How do you get a nanobody to hold a patch of strands and loops where greasy methionine, tryptophan and proline side chains sit among polar groups and backbone? Covering the greasy parts is generally favorable, but any polar atom buried along the way needs a new hydrogen-bond partner. The target here is a nuclear transport factor 2 family protein from Bacillales.

Target: MTKDEQVVKEIYETFYRSMTQKDTKQLNQILSDDFYLAHMTGYTQVKHEWLSAINSEQMRYFSAQEEGINISVNEETATVDSKNLVDARIYGSHHTWPLRLVLNL

Starting nanobody: QVQLVESGGGLVQSGDSLRLSCTASGRIDDIDLMGWYRQAPGKRRELVADIADKGYINYADSVKGRFTISRDNTKDTVYLQMNSLKPEDTAVYYCNAISFDDYEGYWGKGTQVTVSS

Backbone model:
């Protein structure tokens, strides 16, 4: 893994650690203002709404297990595309949910 | 594609029971989670109960002990047994199905439940 790929991997790890620890300040710093969450129910949740739901525990993430990750680093950009199994309670529904994360850095 | 058809709604009195059914058709082998949501006028749609393909079940706190979700042996039909109904249970009840592999969710058109005092 190159030095640039290591930095990108650390951002990805910080994202999931912050999510499971309810560290919305760190999530706010990592995420751009155009971040959104597309729920499987069809609802798209913008960044401030998502962070608020974490703070209020309407969305609570307990753990995540990585199923796969692809890191791509170009001269000007980097992308993380990961799939994780996430143990979470989402508006009262507690299951192990699949989550696909795409970060463009 | 999955299509969902609800039935069993109606007008009842406080304390009565109803049983809702939702039958799925189409690509039902891909469905991991089925459940019921409800929406009262002026409120957000909220989870009532869901049941996963591997048997996990969730209930909203407001219906625990009164409502029971179940699935038939063919797994194409989910039921909601609603006992001890209260006026605050009045809502349109929607069937929902989710495919984890496709990251997709499907909705029925809903069935009205009205509970008079």

Numbering is sequential along each chain, with no antibody scheme. All structures and binding changes are computed, not measured. Each step modifies the parent, meaning the best design so far, and replacements are always on the binder.

Step 1 combines L33I, A52D and I98V. Leu33 rests on the target's His95 and Trp97, Ala52 grazes His95, and Ile98 lies against Met40. The result is predicted to grip more firmly and becomes the parent. The new residues keep the same partners, so the contacts don't explain the gain.

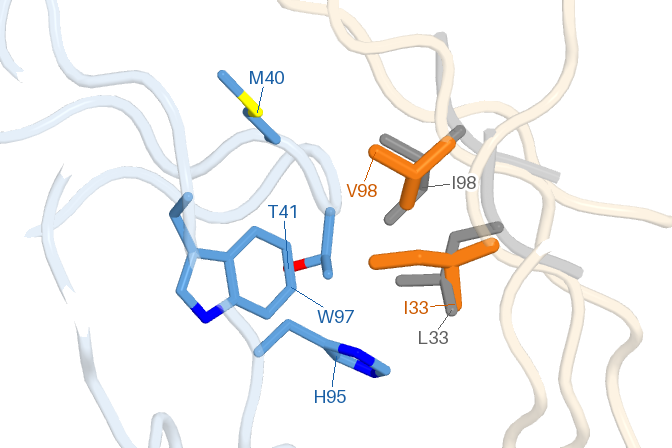
L33I and I98V near target Met40, His95 and Trp97, with old side chains gray, new ones orange and the target blue. The close-ups each come from a single predicted structure, whose polar contacts are dashed; only those that persist from model to model count as bonds in the text.

Step 2 tries N58Y, V98E and F100V. Asn58 touches the target's Ser93 and hydrogen-bonds to His95 and the His94 backbone; Val98 meets Met40, and Phe100 covers Met40, Trp97 and Pro98. Together the replacements are predicted to impair binding severely, and no reliable pose emerges. Lost hydrogen bonds or a charge beside methionine could be responsible.

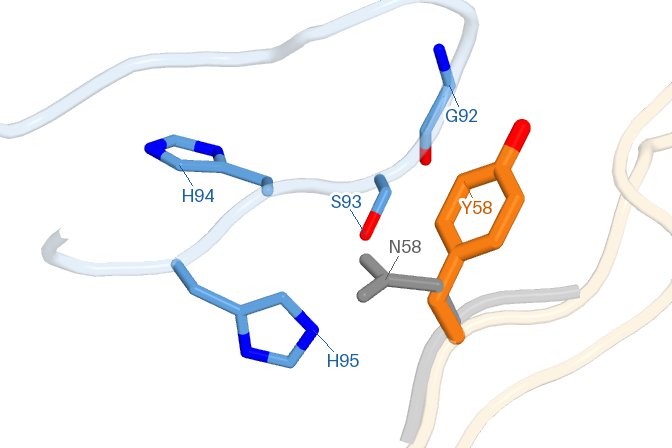
N58Y, overlaid on the parent's pose, near target Ser93, His94 and His95.

Step 3 makes D52E, Y56Q and N58G. Asp52 and Tyr56 only brush the target's histidines, which Asn58 hydrogen-bonds. Predicted binding is far down on the parent. Glu52 gains a hydrogen bond to His95 and Gln56 skims His94, but Gly58 holds nothing, and Tyr103 leaves the target's Arg100. Losing the asparagine's amide seems the likeliest cost.

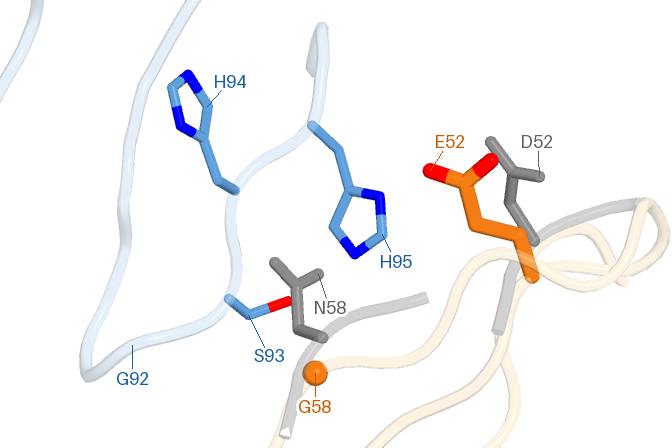
N58G and D52E near target Ser93, His94 and His95.

Step 4 brings D50S, F100A and Y103H. Asp50 hydrogen-bonds to the target's Ser93 and His95, Phe100 covers the patch around Trp97, and Tyr103 spans Met40 and Pro98 through Arg100. Relative to the parent, this is a far poorer predicted binder, with no dependable pose. Shrinking all three may remove too much interface.

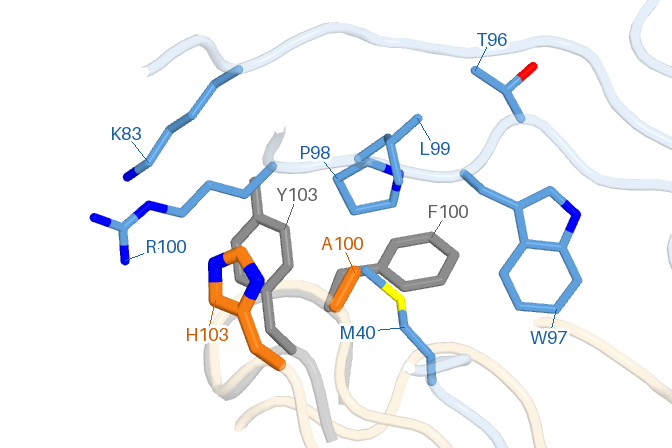
Y103H and F100A, overlaid on the parent's pose, near target Met40 and Trp97 through Arg100.

Step 5 joins I33L, F100S and Y103H, at positions touching the target's His95, Trp97, Met40 and Pro98 through Arg100. The modelled grip is much weaker and the pose uncertain. Leu33 was accommodated in the starting design, so suspicion falls on the aromatic replacements.

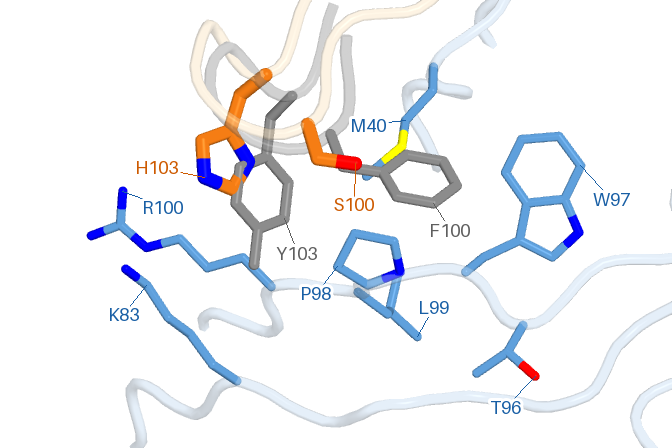
Y103H and F100S, overlaid on the parent's pose, near target Met40 and Trp97 through Arg100.

Step 6 uses I33H, F100D and G105Q. Ile33 and Phe100 both touch the target's Trp97, while Gly105 shares a backbone hydrogen bond with Met40. Binding is expected to suffer greatly, and no clear pose forms. Polar groups may be costly against this largely nonpolar surface.

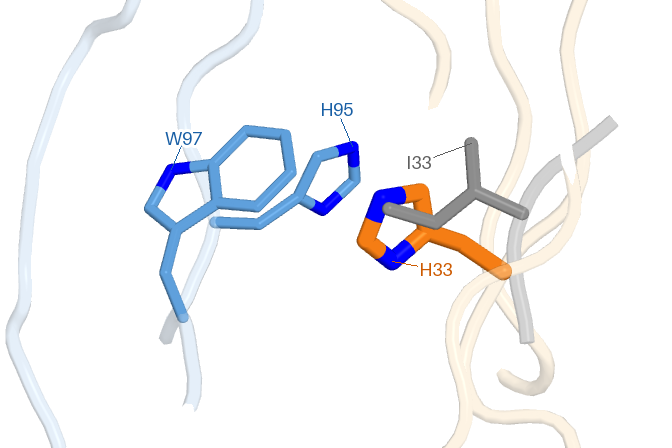
I33H beside target His95 and Trp97.

Step 7 combines D50T, D52N, N58Y and V98Y. The first three positions face the target's Ser93 to His95, and Val98 touches Met40. Computed binding falls far below the parent's, without a trustworthy pose. Disrupted hydrogen bonding or crowding by the tyrosines could explain it.

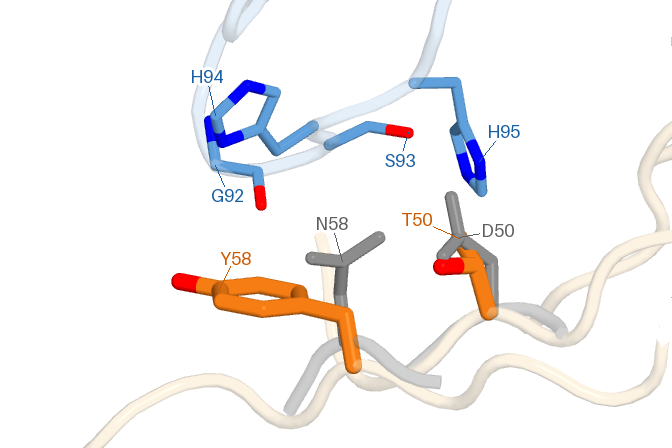
N58Y and D50T, overlaid on the parent's pose, near target Ser93 through His95.

Step 8 stays conservative with D50E, D52E, N58D and F100Y, altering the same polar cluster and the ring over the target's Met40, Trp97 and Pro98. This makes a poorer predicted binder. Glu50 and Tyr100 keep their partners, Glu52 bonds to His95, and contacts appear elsewhere, but Asp58 loses its hold. Unlike asparagine, aspartate has no side-chain hydrogen-bond donor, which may matter here.

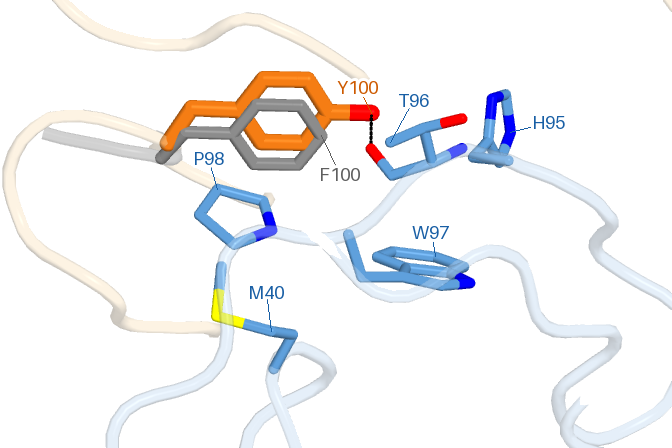
F100Y near target Met40, Trp97 and Pro98.

Step 9 tries Y56K, F100S and G105A. Tyr56 skims the target's histidines, Phe100 covers the Trp97 patch, and Gly105 bonds to Met40. The variant is predicted to grip about as firmly as the parent, which stays. Lys56 bonds to the target's His94 backbone, Ser100 touches only Pro98, and Ala105 leans on Met40. Tyr103 trades target Met40 and Arg100 for Lys83. Apparently the phenyl ring is dispensable when neighbors rearrange.

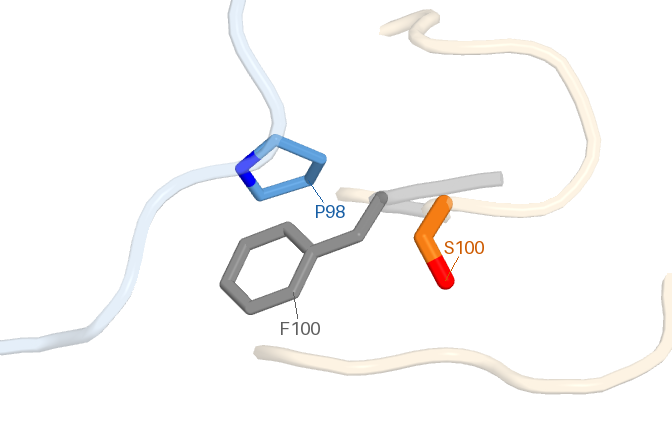
F100S beside target Pro98, with the old binder overlaid on the new pose.

Step 10 makes D50G, Y56H and F100V, replacing the carboxylate bonded to the target's Ser93 and His95, the tyrosine grazing its histidines, and the ring on Trp97. This is expected to damage binding badly, and the pose is unresolved. Since positions 56 and 100 have just tolerated change, losing Asp50 is the leading suspect.

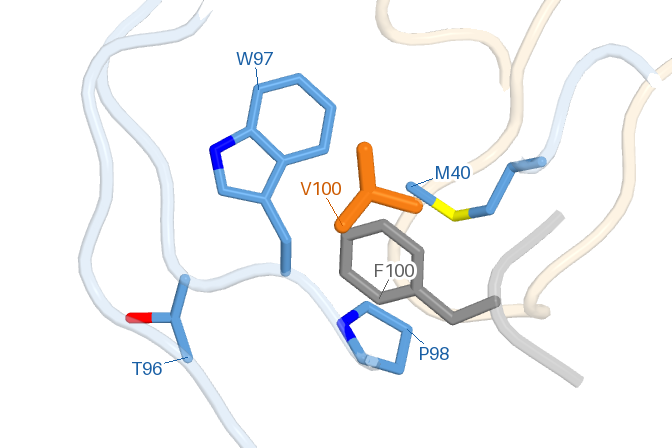
F100V near target Met40, Trp97 and Pro98.

Step 11 brings D30N, Y56S and F100S. Asp30 has no stable contact, Tyr56 brushes the target's histidines, and Phe100 covers Met40, Trp97 and Pro98. Predicted binding is up, making this the parent. Asn30 stays unengaged, Ser56 remains marginal, and Ser100 touches Pro98. Asp52 now bonds to the target's His95, Tyr37 reaches Thr41, and Val98 adds Pro98, although Leu47 and Tyr103 lose contacts. Smaller side chains may let the binder settle differently.

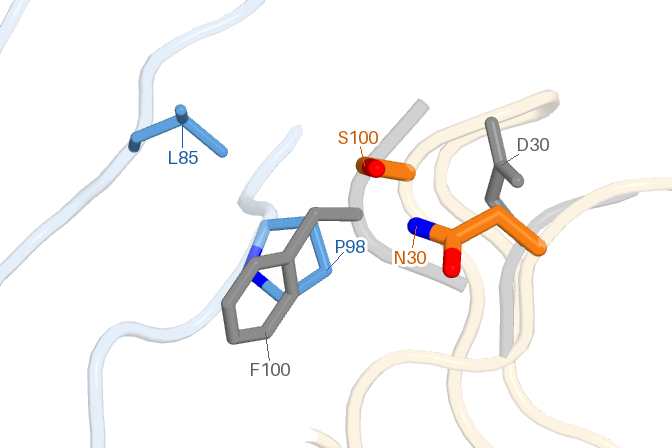
F100S and D30N with target Leu85 and Pro98, the old binder overlaid on the new pose.

Step 12 combines D52S, S56K, S99D and Y103F. Asp52 bonds to the target's His95, both serines barely reach the target, and Tyr103 lies on Lys83, Leu85, Pro98 and Leu99. The model makes this a poorer binder than the parent. Lys56 bonds to the His94 backbone, Asp99 stays peripheral, and Phe103 spreads further, but Ser52 merely grazes His95. That lost bond or the missing tyrosine hydroxyl may outweigh the extra packing.

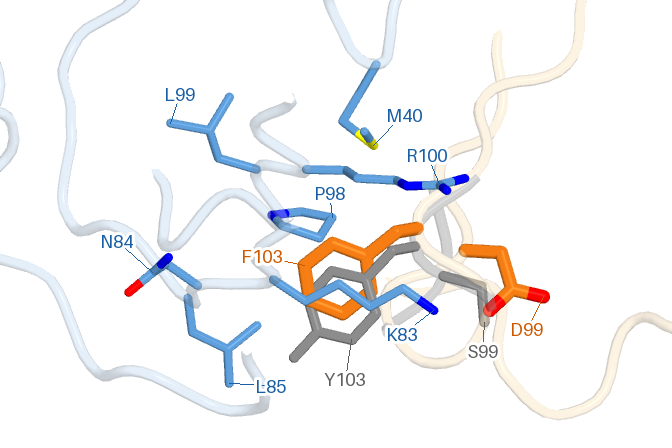
Y103F and S99D near target Lys83 through Leu85 and Pro98 through Arg100.

Step 13 uses D32I, N58S, S99M and Y103Q. Asp32 is unengaged, Asn58 holds the target's histidines, Ser99 skims Pro98, and Tyr103 bridges two strands. The predicted grip is less firm. Ile32 reaches the target's Pro98 and Met99 only skims it. Ser58 keeps just the His94 backbone bond, while Gln103 bonds to the Arg100 backbone but leaves Lys83, Leu85 and Pro98. Reduced coverage at both sites plausibly accounts for it.

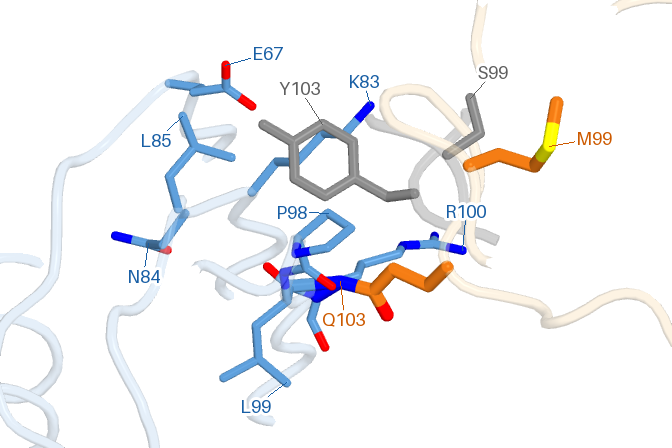
Y103Q and S99M near target Lys83, Leu85 and Pro98 through Arg100.

Step 14 tries D53R, S100Q, D102L and G105A. In this parent, only Ser100 of these has a steady contact, with the target's Pro98. The set is predicted to improve binding and becomes the parent. Gln100 reaches the target's Leu85 and Thr96 backbone, Ala105 meets Met40, and Tyr103 hydrogen-bonds to Glu67 and the Asn84 backbone, while Asp52 loses its bond. Arg53 and Leu102 stay unengaged. The new polar pairings may help, though no replacement is isolated.

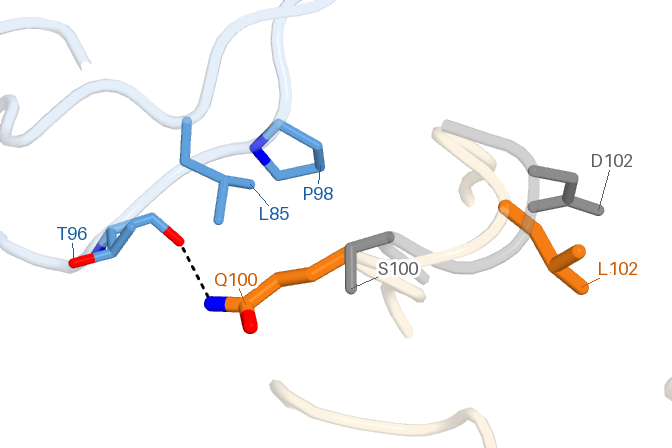
S100Q and D102L with target Leu85, Thr96 and Pro98.

Step 15 makes I33R, V98T and Y103H. Ile33 sits on the target's His95 and Trp97, Val98 on Met40 and Pro98, and Tyr103 reaches Glu67. Modelled binding is sharply down, with no credible pose. Added polarity at the packing positions and a shorter ring are both plausible causes.

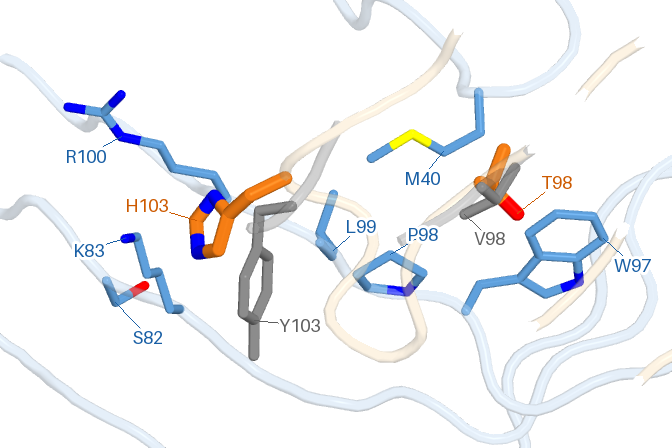
Y103H and V98T, overlaid on the parent's pose, near target Met40, Lys83 and Trp97 through Arg100.

Step 16 brings N58D, S99P and Y103F. Asn58 bonds to the target's histidines, Ser99 grazes Pro98, and Tyr103 bonds to Glu67 and Asn84. The result is a far poorer predicted binder that cannot be placed reliably. Two donors disappear, and proline may distort the loop.

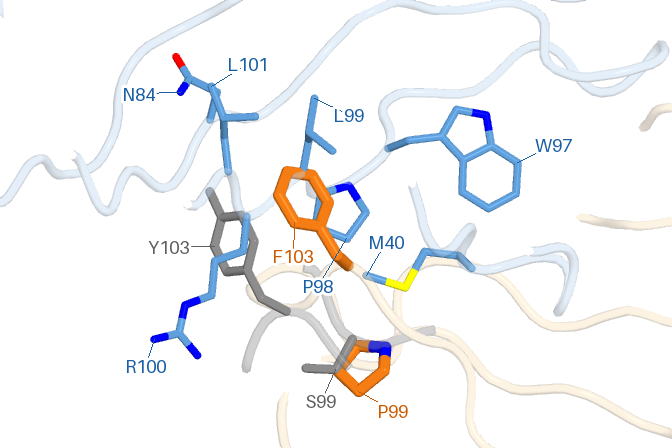
Y103F and S99P, overlaid on the parent's pose, near target Asn84 and Pro98 through Arg100.

Step 17 combines I33S, D50E and A105W. Ile33 and Asp50 share the target's His95, and Ala105 touches Met40. The expected grip is far weaker, and the pose doubtful. Glu50 kept its contacts in step 8, so lost packing at 33 or bulk at 105 may matter more.

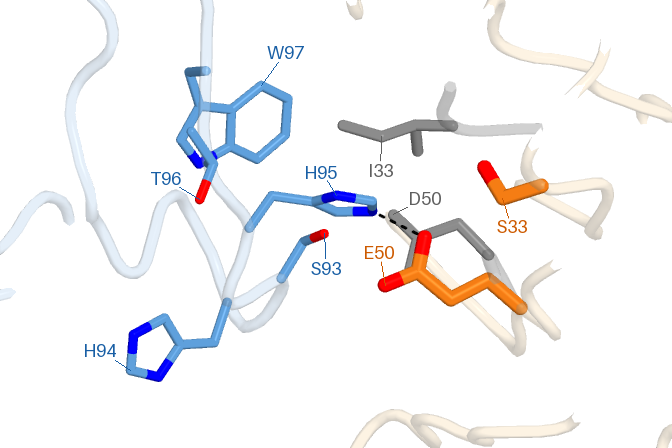
D50E and I33S near target Ser93 through Trp97.

Step 18 uses D52S, Q100M and Y103W. Asp52 touches the target's His95, Gln100 bonds to Thr96, and Tyr103 to Glu67 and Asn84. This is predicted to impair binding greatly. Met100 and Trp103 pack broadly but make none of those bonds, Ser52 barely reaches His95, and Val98 leaves the target's Met40. Greasy contact seems a poor substitute for polar pairing here.

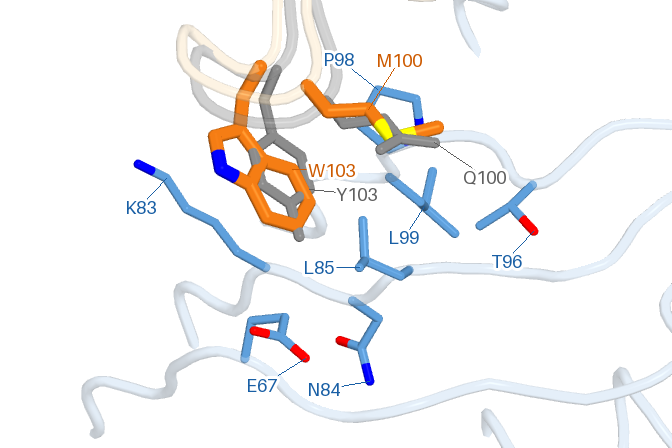
Y103W and Q100M near target Glu67, Asn84, Leu85, Thr96 and Pro98.

Step 19 tries D29V, S56K, S99D and Q100S. Asp29 is unengaged, the serines skim the target's His95 and Pro98, and Gln100 holds Leu85 and Thr96. Predicted binding is about flat, so the parent stays. Val29 and Asp99 add little, and Ser100 returns to Pro98, but Lys56 bonds to the His94 backbone, perhaps offsetting the lost Thr96 bond.

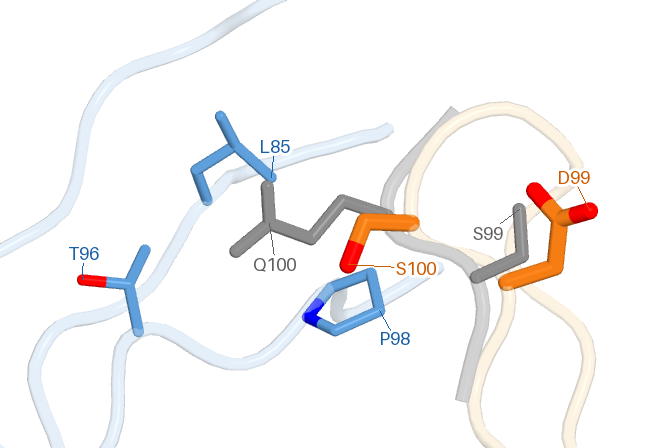
Q100S and S99D near target Leu85, Thr96 and Pro98.

The best design is the one from step 14, which also carries the replacements from steps 1 and 11. It is predicted to bind far better than the starting nanobody, with moderate confidence in its interface.

Best design: QVQLVESGGGLVQSGDSLRLSCTASGRIDNIDIMGWYRQAPGKRRELVADIDRKGSINYADSVKGRFTISRDNTKDTVYLQMNSLKPEDTAVYYCNAVSQDLYEAYWGKGTQVTVSS

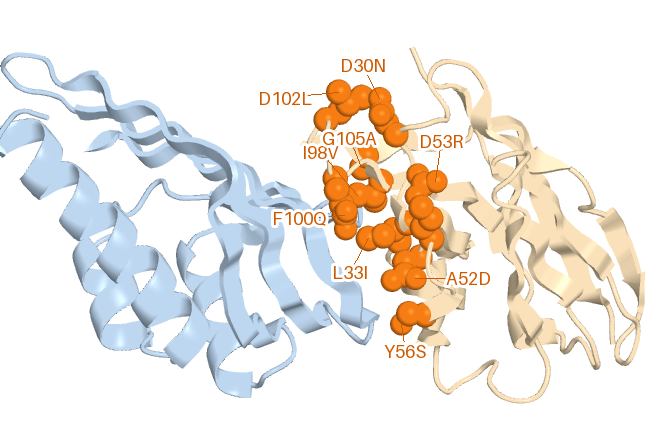
The final complex, target pale blue and binder pale orange, with side chains that differ from the start as orange spheres.

So what does this target want? With the caveat that replacements always came in groups, the predictions favor Asp50 and Asn58 hydrogen-bonding to the target's Ser93 to His95 stretch, with Asp52 alongside. They favor compact nonpolar side chains nearby: Ile33 on the target's His95 and Trp97, Val98 on Met40 and Pro98, and Ala105 on Met40. Tyr103 offers both a ring to lie across the strands and a hydroxyl that can reach the target's Glu67, while the framework's Tyr37 and Trp107 rest on Thr41.

Position 100 accepts glutamine or serine, and position 56 serine or lysine. The predictions argue against replacing Asp50, Asn58 or Tyr103, putting polar residues at 33 or 98, adding bulk at 105, or trading hydrogen bonds for more greasy surface.